# Minibinder substitutions against a DUF2513 domain-containing protein

The target was a DUF2513 domain-containing protein from Coriobacteriia.

Target sequence: MTRDYDTMRTVLAIVAANDGPTSYGDFISVRDEAALKRELARLEADGLIESTIEFQDGSGICLGGEISGLTPEGREFFRLIENDRVWALVSRTLDSAGIDVSYPLLKEVSEEIVKRYVIGFIPDM

Starting binder: MSSKEEKKEKILKELYKALKEIEKNNFKLSPPDKKKIINDLKKIVKKNFKGKKKKKLMKLVERLEKTSDDQILFFQIFLFVLLVPKML

Predicted complex (target, then binder):
């Protein structure tokens, strides 16, 4: 299943905005629950969030747990993509390519877009 | 001298040329210039890859061919630059 990049960023943004732990209920704004669960698992596997959230096999009911926060790596990555103009280019680049990329590649693409945005290579418009 | 390392360097040089050409034109490519870049990328893939890797990279090139926004095209070629050496 191809990564849902907008759901991924929304999760990171919600976790970053909380002063303390994030519960599963804090993601009620994420309408696609299947995408939410997949991206939560992927973000934890990539080492971007620290989570103890668990789901019951079969039913998918949340059993509890919490996200204690972004990891240092997760905070660094969110800093790259929190700008909406940067994010538009990142998400369009990846969606248009039609392939799923690993987190290290996602980060490298994001870093290049930020670099070029900062030096005025990409129009501010 | 490692022949695998030399192959990676030559391929990266060709890919980086494509990126610089797009930059030089302020992200405005004439249809012939875009066609040339796309054809050069196809040559790199066909020459250096087989099987599933070739199929994956050719799908990317086909999507580049259909990309009308030249800024997006630039970053998709940059993604190519990152992927190609890892797949060799």
């Amino acid at each position: 299943m191809t990564r849902d990049y907008d759901t991924m960023r929304t999760v990171l943004a919600i976790v970053a905005a909380n002063d303390g732990p994030t519960s599963y209920g804090d993601f009620i704004s994420v309408r696609d629950e299947a995408a939410l669960k997949r991206e939560l698992a992927r973000l934890e596997a990539d080492g971007l969030i620290e989570s103890t959230i668990e789901f019951q096999d079969g039913s998918g009911i949340c059993l509890g747990g919490e996200i204690s926060g972004l990891t240092p790596e997760g905070r660094e990555f969110f800093r790259l993509i929190e700008n909406d103009r940067v994010w538009a280019l990142v998400s369009r680049t990846l969606d248009s390519a039609g392939i799923d990329v690993s987190y290290p590649l996602l980060k490298e693409v994001s870093e290049e877009i930020v670099k070029r945005y900062v030096i005025g290579f990409i129009p501010d418009m | 001298m490692s022949s695998k390392e030399e192959k990676k360097e030559k391929i990266l040089k060709e890919l980086y040329k494509a990126l610089k050409e797009i930059e030089k034109n302020n992200f405005k490519l004439s249809p012939p210039d875009k066609k040339k870049i796309i054809n050069d990328l196809k040559k790199i893939v066909k020459k250096n890859f087989k099987g599933k890797k070739k199929k994956k990279l050719m799908k990317l090139v086909e999507r580049l061919e259909k990309t009308s926004d030249d800024q997006i095209l630039f970053f998709q070629i940059f993604l190519f630059v990152l992927l190609v050496p890892k797949m060799l």

All structures and outcomes were computed, not measured, with each effect judged by comparing predicted interfaces.

1. Changing binder lysine 86 to glutamate left predicted binding about the same, so the starting design remained the baseline. This helix 4 position kept its contact with target Leu105 but lost a salt bridge to target Glu108, which suggests that the bridge was dispensable.

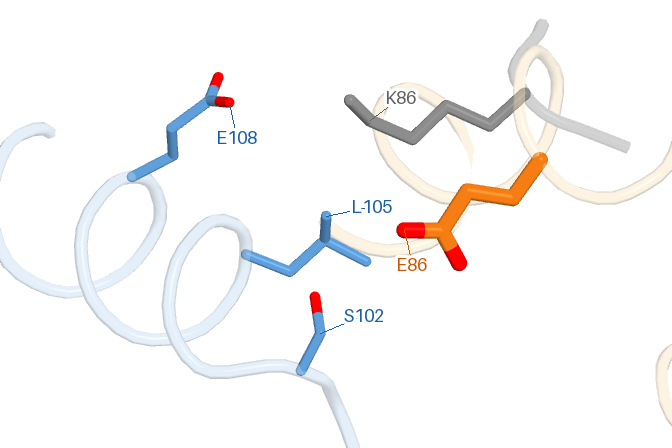
Lysine 86 to glutamate, with the old side chain gray, the new one orange, and target Ser102, Leu105 and Glu108 blue. Each close-up shows one of several predicted models, with close polar atoms joined by dashes; the text goes by what most predictions agree on, which may be fewer bonds.

2. With phenylalanine 75 to serine and glutamine 76 to leucine, predicted binding was stronger, and this design became the baseline. In helix 4, Phe75 had rested against target Thr93, Glu112, Ile113 and Arg116, whereas the small serine kept Thr93 and hydrogen-bonded to Arg116. Leu76 extended the glutamine's contact with target Thr93 to Ser96 and Ala97. Binder Phe27 also settled against target Arg116, which lost its salt bridge to binder Glu23. Both the hydrogen bond and the wider nonpolar packing may have helped, but neither substitution was tested alone.

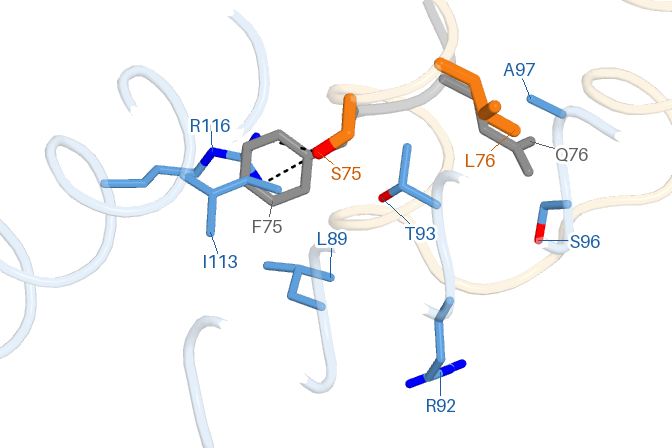
Phenylalanine 75 to serine and glutamine 76 to leucine, near target Thr93, Ser96, Ala97, Ile113 and Arg116.

3. Lysine 86 to isoleucine gave weaker predicted binding and was not kept. Both side chains touched only target Leu105, since Lys86 no longer formed its salt bridge in this baseline. The contacts did not explain the decline.

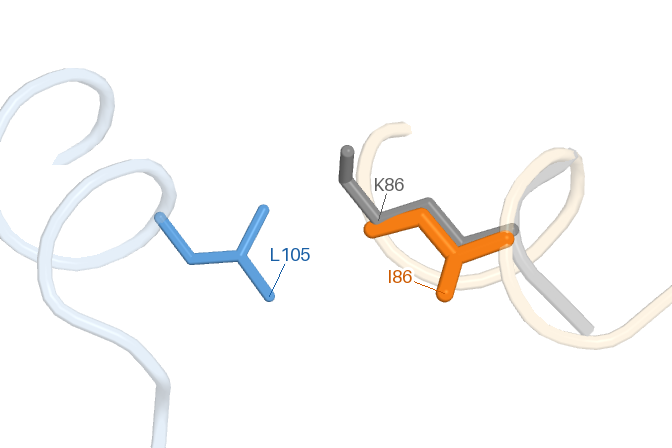
Lysine 86 to isoleucine, beside target Leu105.

4. The design carrying leucine 82 to isoleucine was expected to be a much weaker binder and was dropped. Leu82, in helix 4, had lain against target Leu105 and Glu108, and the variant could not be placed reliably on the target. Isoleucine branches closer to the backbone, which may have suited neither the helix nor this surface.

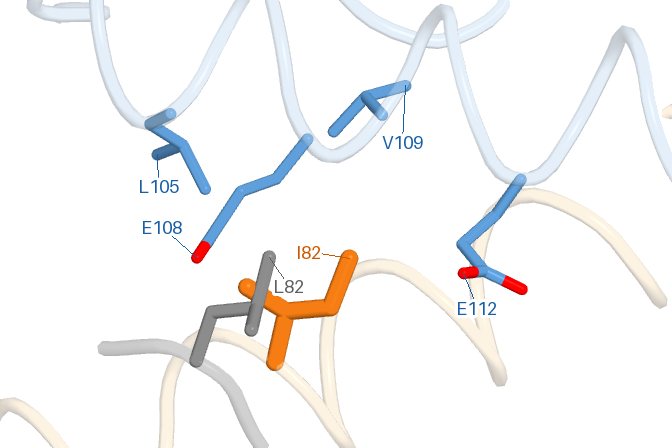
Leucine 82 to isoleucine, with target Leu105, Glu108, Val109 and Glu112.

5. Lysine 86 to glutamate, repeated on the current baseline, made predicted binding stronger and was carried forward. The position still touched target Leu105, while binder Asn26 gained contact with target Phe121, and binder Phe78 with target Glu108. Unlike in design 1, there was no salt bridge to give up, which may account for the different result, although the glutamate's own contact did not explain a gain.

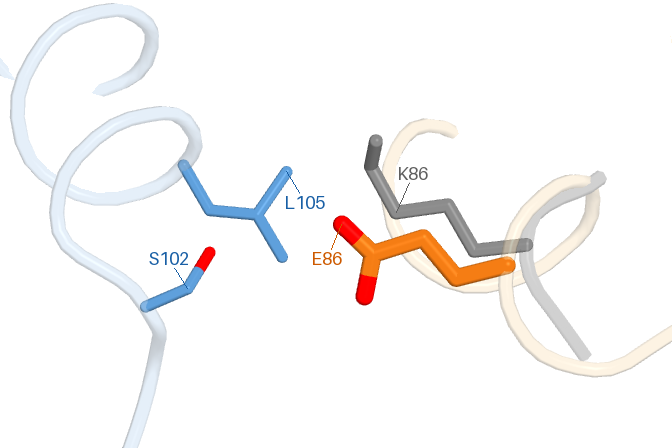
Lysine 86 to glutamate, with target Ser102 and Leu105.

6. Predicted binding was much weaker with phenylalanine 27 to glutamine and aspartate 69 to asparagine, and the baseline stood. Both positions lay in binder loops. Phe27 had covered target Arg116 and Phe121, but glutamine only grazed Arg116. Neutral Asn69 kept just a faint contact with target Arg92 in place of a salt bridge. Binder Gln71 and Ser75 also lost their hydrogen bonds to target Arg116. The cost could not be divided between the substitutions.

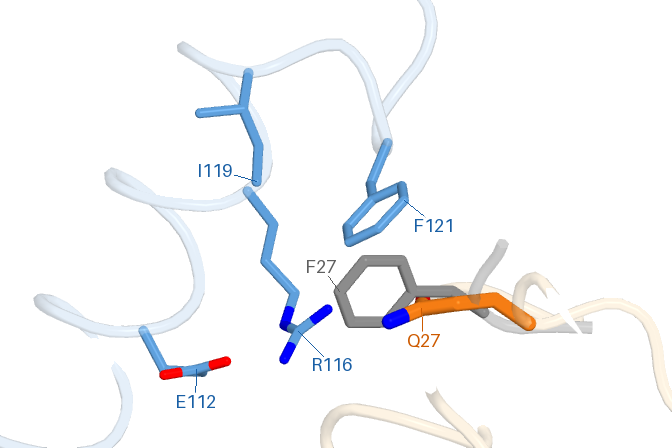
Phenylalanine 27 to glutamine, with target Glu112, Arg116, Ile119 and Phe121.

7. Glutamine 71 to glycine weakened predicted binding and was set aside. Early in helix 4, Gln71 had touched target Leu89 and Ile122 and hydrogen-bonded to target Arg116 through both side chain and backbone. Glycine kept only the backbone bond and may also have loosened the helix. A new hydrogen bond from binder Ser75 to target Glu112 evidently did not compensate.

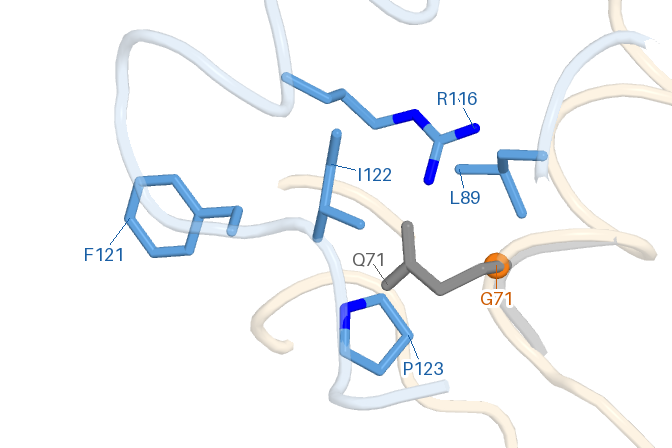
Glutamine 71 to glycine, with target Leu89, Arg116, Phe121 and Ile122.

8. Phenylalanine 27 to glycine made predicted binding much weaker, leaving the baseline unchanged. Without its ring, this loop position lost target Arg116 and Phe121 and made no lasting contact. An aromatic face can pack against both arginine and another ring, which probably made phenylalanine valuable here.

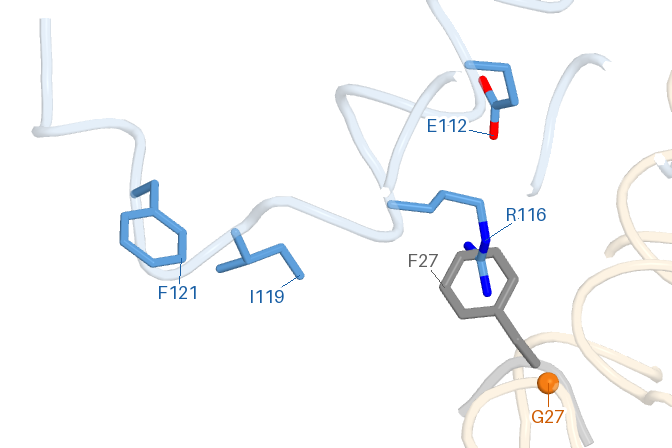
Phenylalanine 27 to glycine, with target Glu112, Arg116, Ile119 and Phe121.

9. With isoleucine 72 to methionine, the design was expected to be a far weaker binder and was not retained. Ile72, in helix 4, had fitted against target Leu89, Arg92 and Thr93, and methionine lost Thr93. The compact, branched side chain may have filled this site better than a long, flexible one.

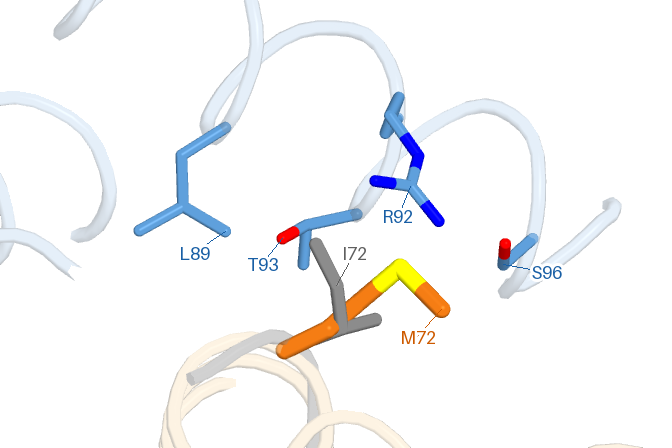
Isoleucine 72 to methionine, with target Leu89, Arg92, Thr93 and Ser96.

10. Combining asparagine 26 to valine with leucine 82 to phenylalanine gave much weaker predicted binding, and neither was kept. Loop residue Asn26 had touched target Phe121, and Leu82 had met target Leu105 and Glu108. No dependable binding arrangement emerged for the variant. A strict shape requirement at position 82 would agree with design 4, but the valine could also have contributed.

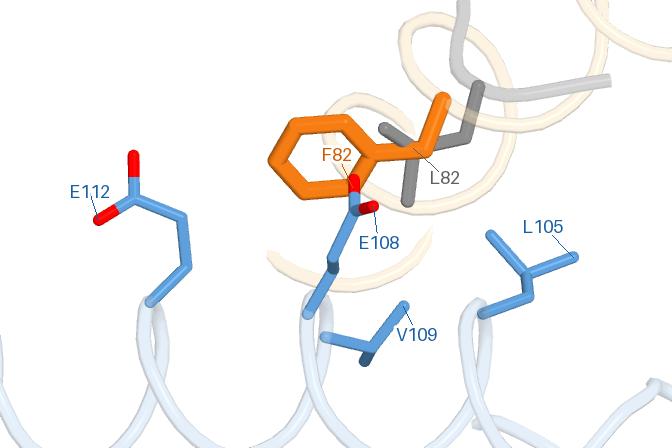
Leucine 82 to phenylalanine, with target Leu105, Glu108, Val109 and Glu112.

11. Predicted binding was weaker after phenylalanine 78 to methionine, so the baseline held. The ring, midway along helix 4, had spanned target Glu108, Val109 and Glu112, while methionine reached Glu112 and Ile113. Binder Glu23 regained its salt bridge to target Arg116, but binder Asn26, Phe27 and Gln71 each lost packing. The broad ring may therefore have helped seat the wider interface.

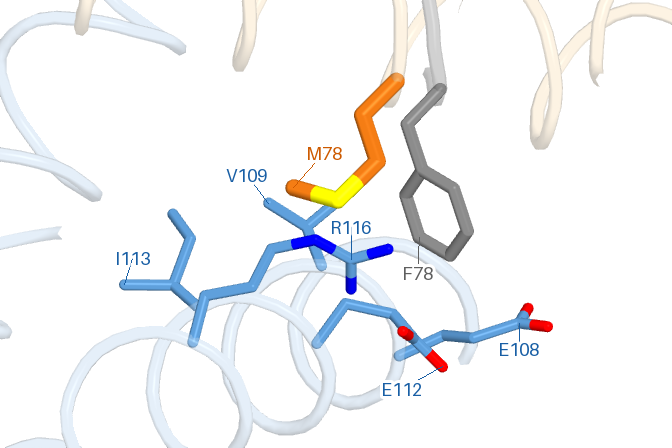
Phenylalanine 78 to methionine, with target Glu108, Val109, Glu112 and Ile113.

12. Arginine 63 to leucine together with isoleucine 72 to tryptophan was expected to give a much weaker binder, and the pair was discarded. Arg63, in helix 3, had hydrogen-bonded to the backbone of target Ser96 and touched Ala97 and Gly98. The variant's position on the target was uncertain. Leucine cannot make that side-chain bond, and tryptophan may have crowded target Leu89, Arg92 and Thr93, but the effects were not separated.

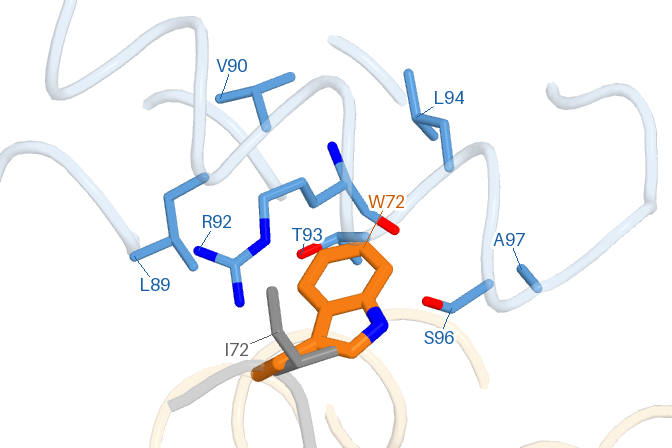
Isoleucine 72 to tryptophan, overlaid on the earlier design's pose, with target Leu89, Arg92 and Thr93.

13. Arginine 63 to asparagine strengthened predicted binding and set a new baseline. The shorter side chain hydrogen-bonded to the backbone of target Ala97 instead of Ser96 and no longer touched Gly98. Nearby, binder Lys56 bonded to the backbone of target Asp100, while binder Lys59 bonded to that of target Gly98 and met Ile99. Removing bulk may have let helix 3 settle against this target loop, outweighing some packing lost by binder Gln71 and Phe78.

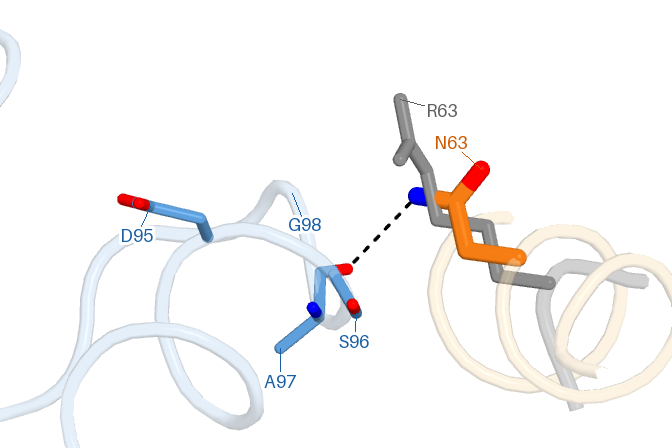
Arginine 63 to asparagine, with target Asp95, Ser96, Ala97 and Gly98.

14. Phenylalanine 27 to glycine, tried on this baseline, again gave much weaker predicted binding and was rejected. Glycine lost target Phe121 and only brushed target Arg116, which also lost its bond to the backbone of binder Gln71. The added helix 3 contacts apparently could not replace the ring.

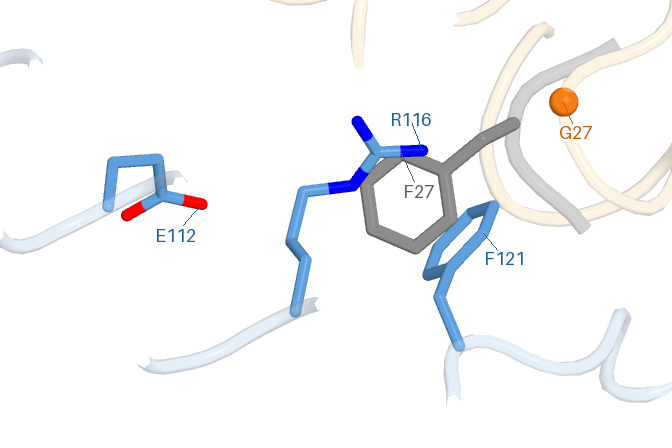
Phenylalanine 27 to glycine, with target Glu112, Arg116 and Phe121.

15. Predicted binding was essentially unchanged by phenylalanine 74 to tyrosine, which was not adopted. Either ring at this helix 4 position lay against target Glu112 and Arg116. The added hydroxyl seemed to be tolerated but found no hydrogen-bond partner on the target.

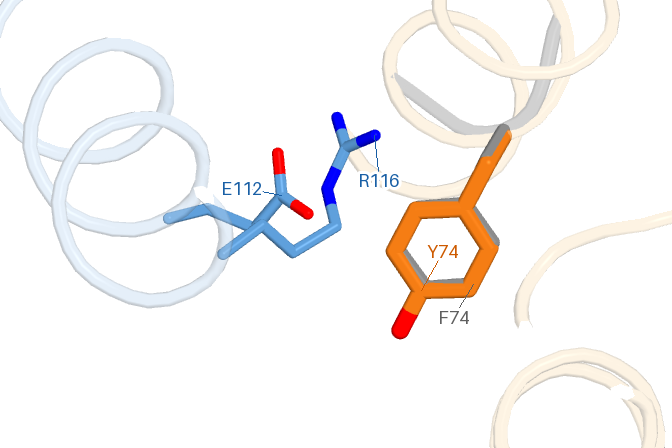
Phenylalanine 74 to tyrosine, with target Glu112 and Arg116.

16. Leucine 60 to arginine was expected to yield a much weaker binder and was not kept. Leu60, in helix 3, had nestled against target Ala97 and Ile99, and no reliable complex was predicted with arginine. A long, charged side chain probably suited this nonpolar patch poorly.

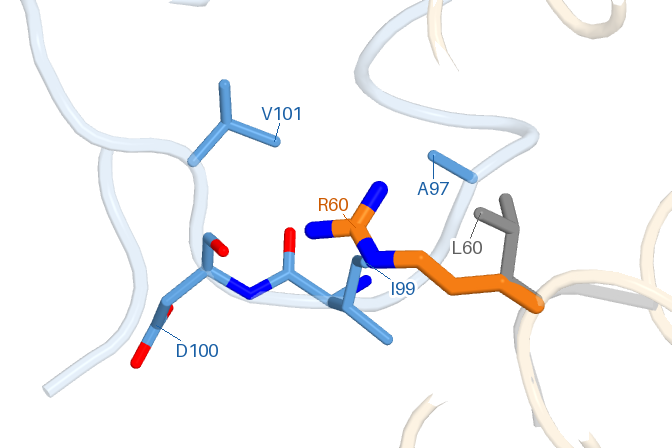
Leucine 60 to arginine, overlaid on the earlier design's pose, with target Ala97, Ile99, Asp100 and Val101.

Design 13 was the best overall and was expected to be a much stronger binder than the starting design. It carried arginine 63 to asparagine, phenylalanine 75 to serine, glutamine 76 to leucine and lysine 86 to glutamate, and its interface was predicted with confidence.

Final binder: MSSKEEKKEKILKELYKALKEIEKNNFKLSPPDKKKIINDLKKIVKKNFKGKKKKKLMKLVENLEKTSDDQILFSLIFLFVLLVPEML

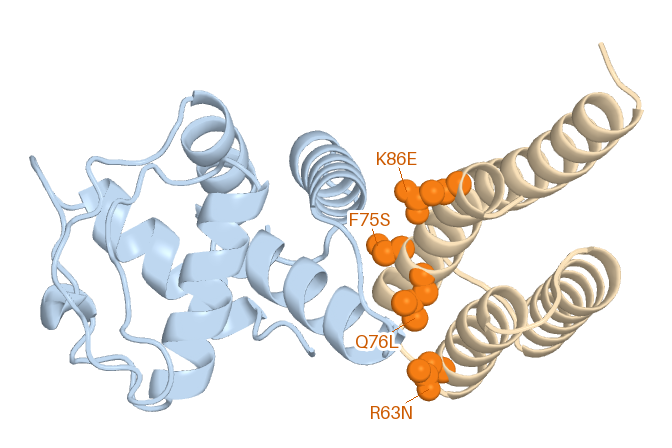
The final complex, with the target pale blue, the binder pale orange and side chains that differ from the start as orange spheres.

The predictions favored a binder with closely fitted nonpolar side chains: Ile72 against target Leu89, Arg92 and Thr93, Phe78 against target Val109 and Glu112, and Leu82 against target Leu105 and Glu108. Outside helix 4, they favored an aromatic ring at position 27 against target Arg116 and Phe121, and leucine at position 60 against target Ala97 and Ile99.

Among polar residues, they favored Gln71 bonding to target Arg116 and the short Asn63 bonding to the backbone of target Ala97. Binder Ser75 and Leu76 were supported only as a pair, and the salt bridge from Asp69 to target Arg92 was never tested alone. Binder Glu86 helped in only one background and made no direct contact in the final interface. The changes to avoid, by these predictions, were glycine at binder position 27 or 71, methionine at 72 or 78, isoleucine at 82 or 86, and arginine at 60.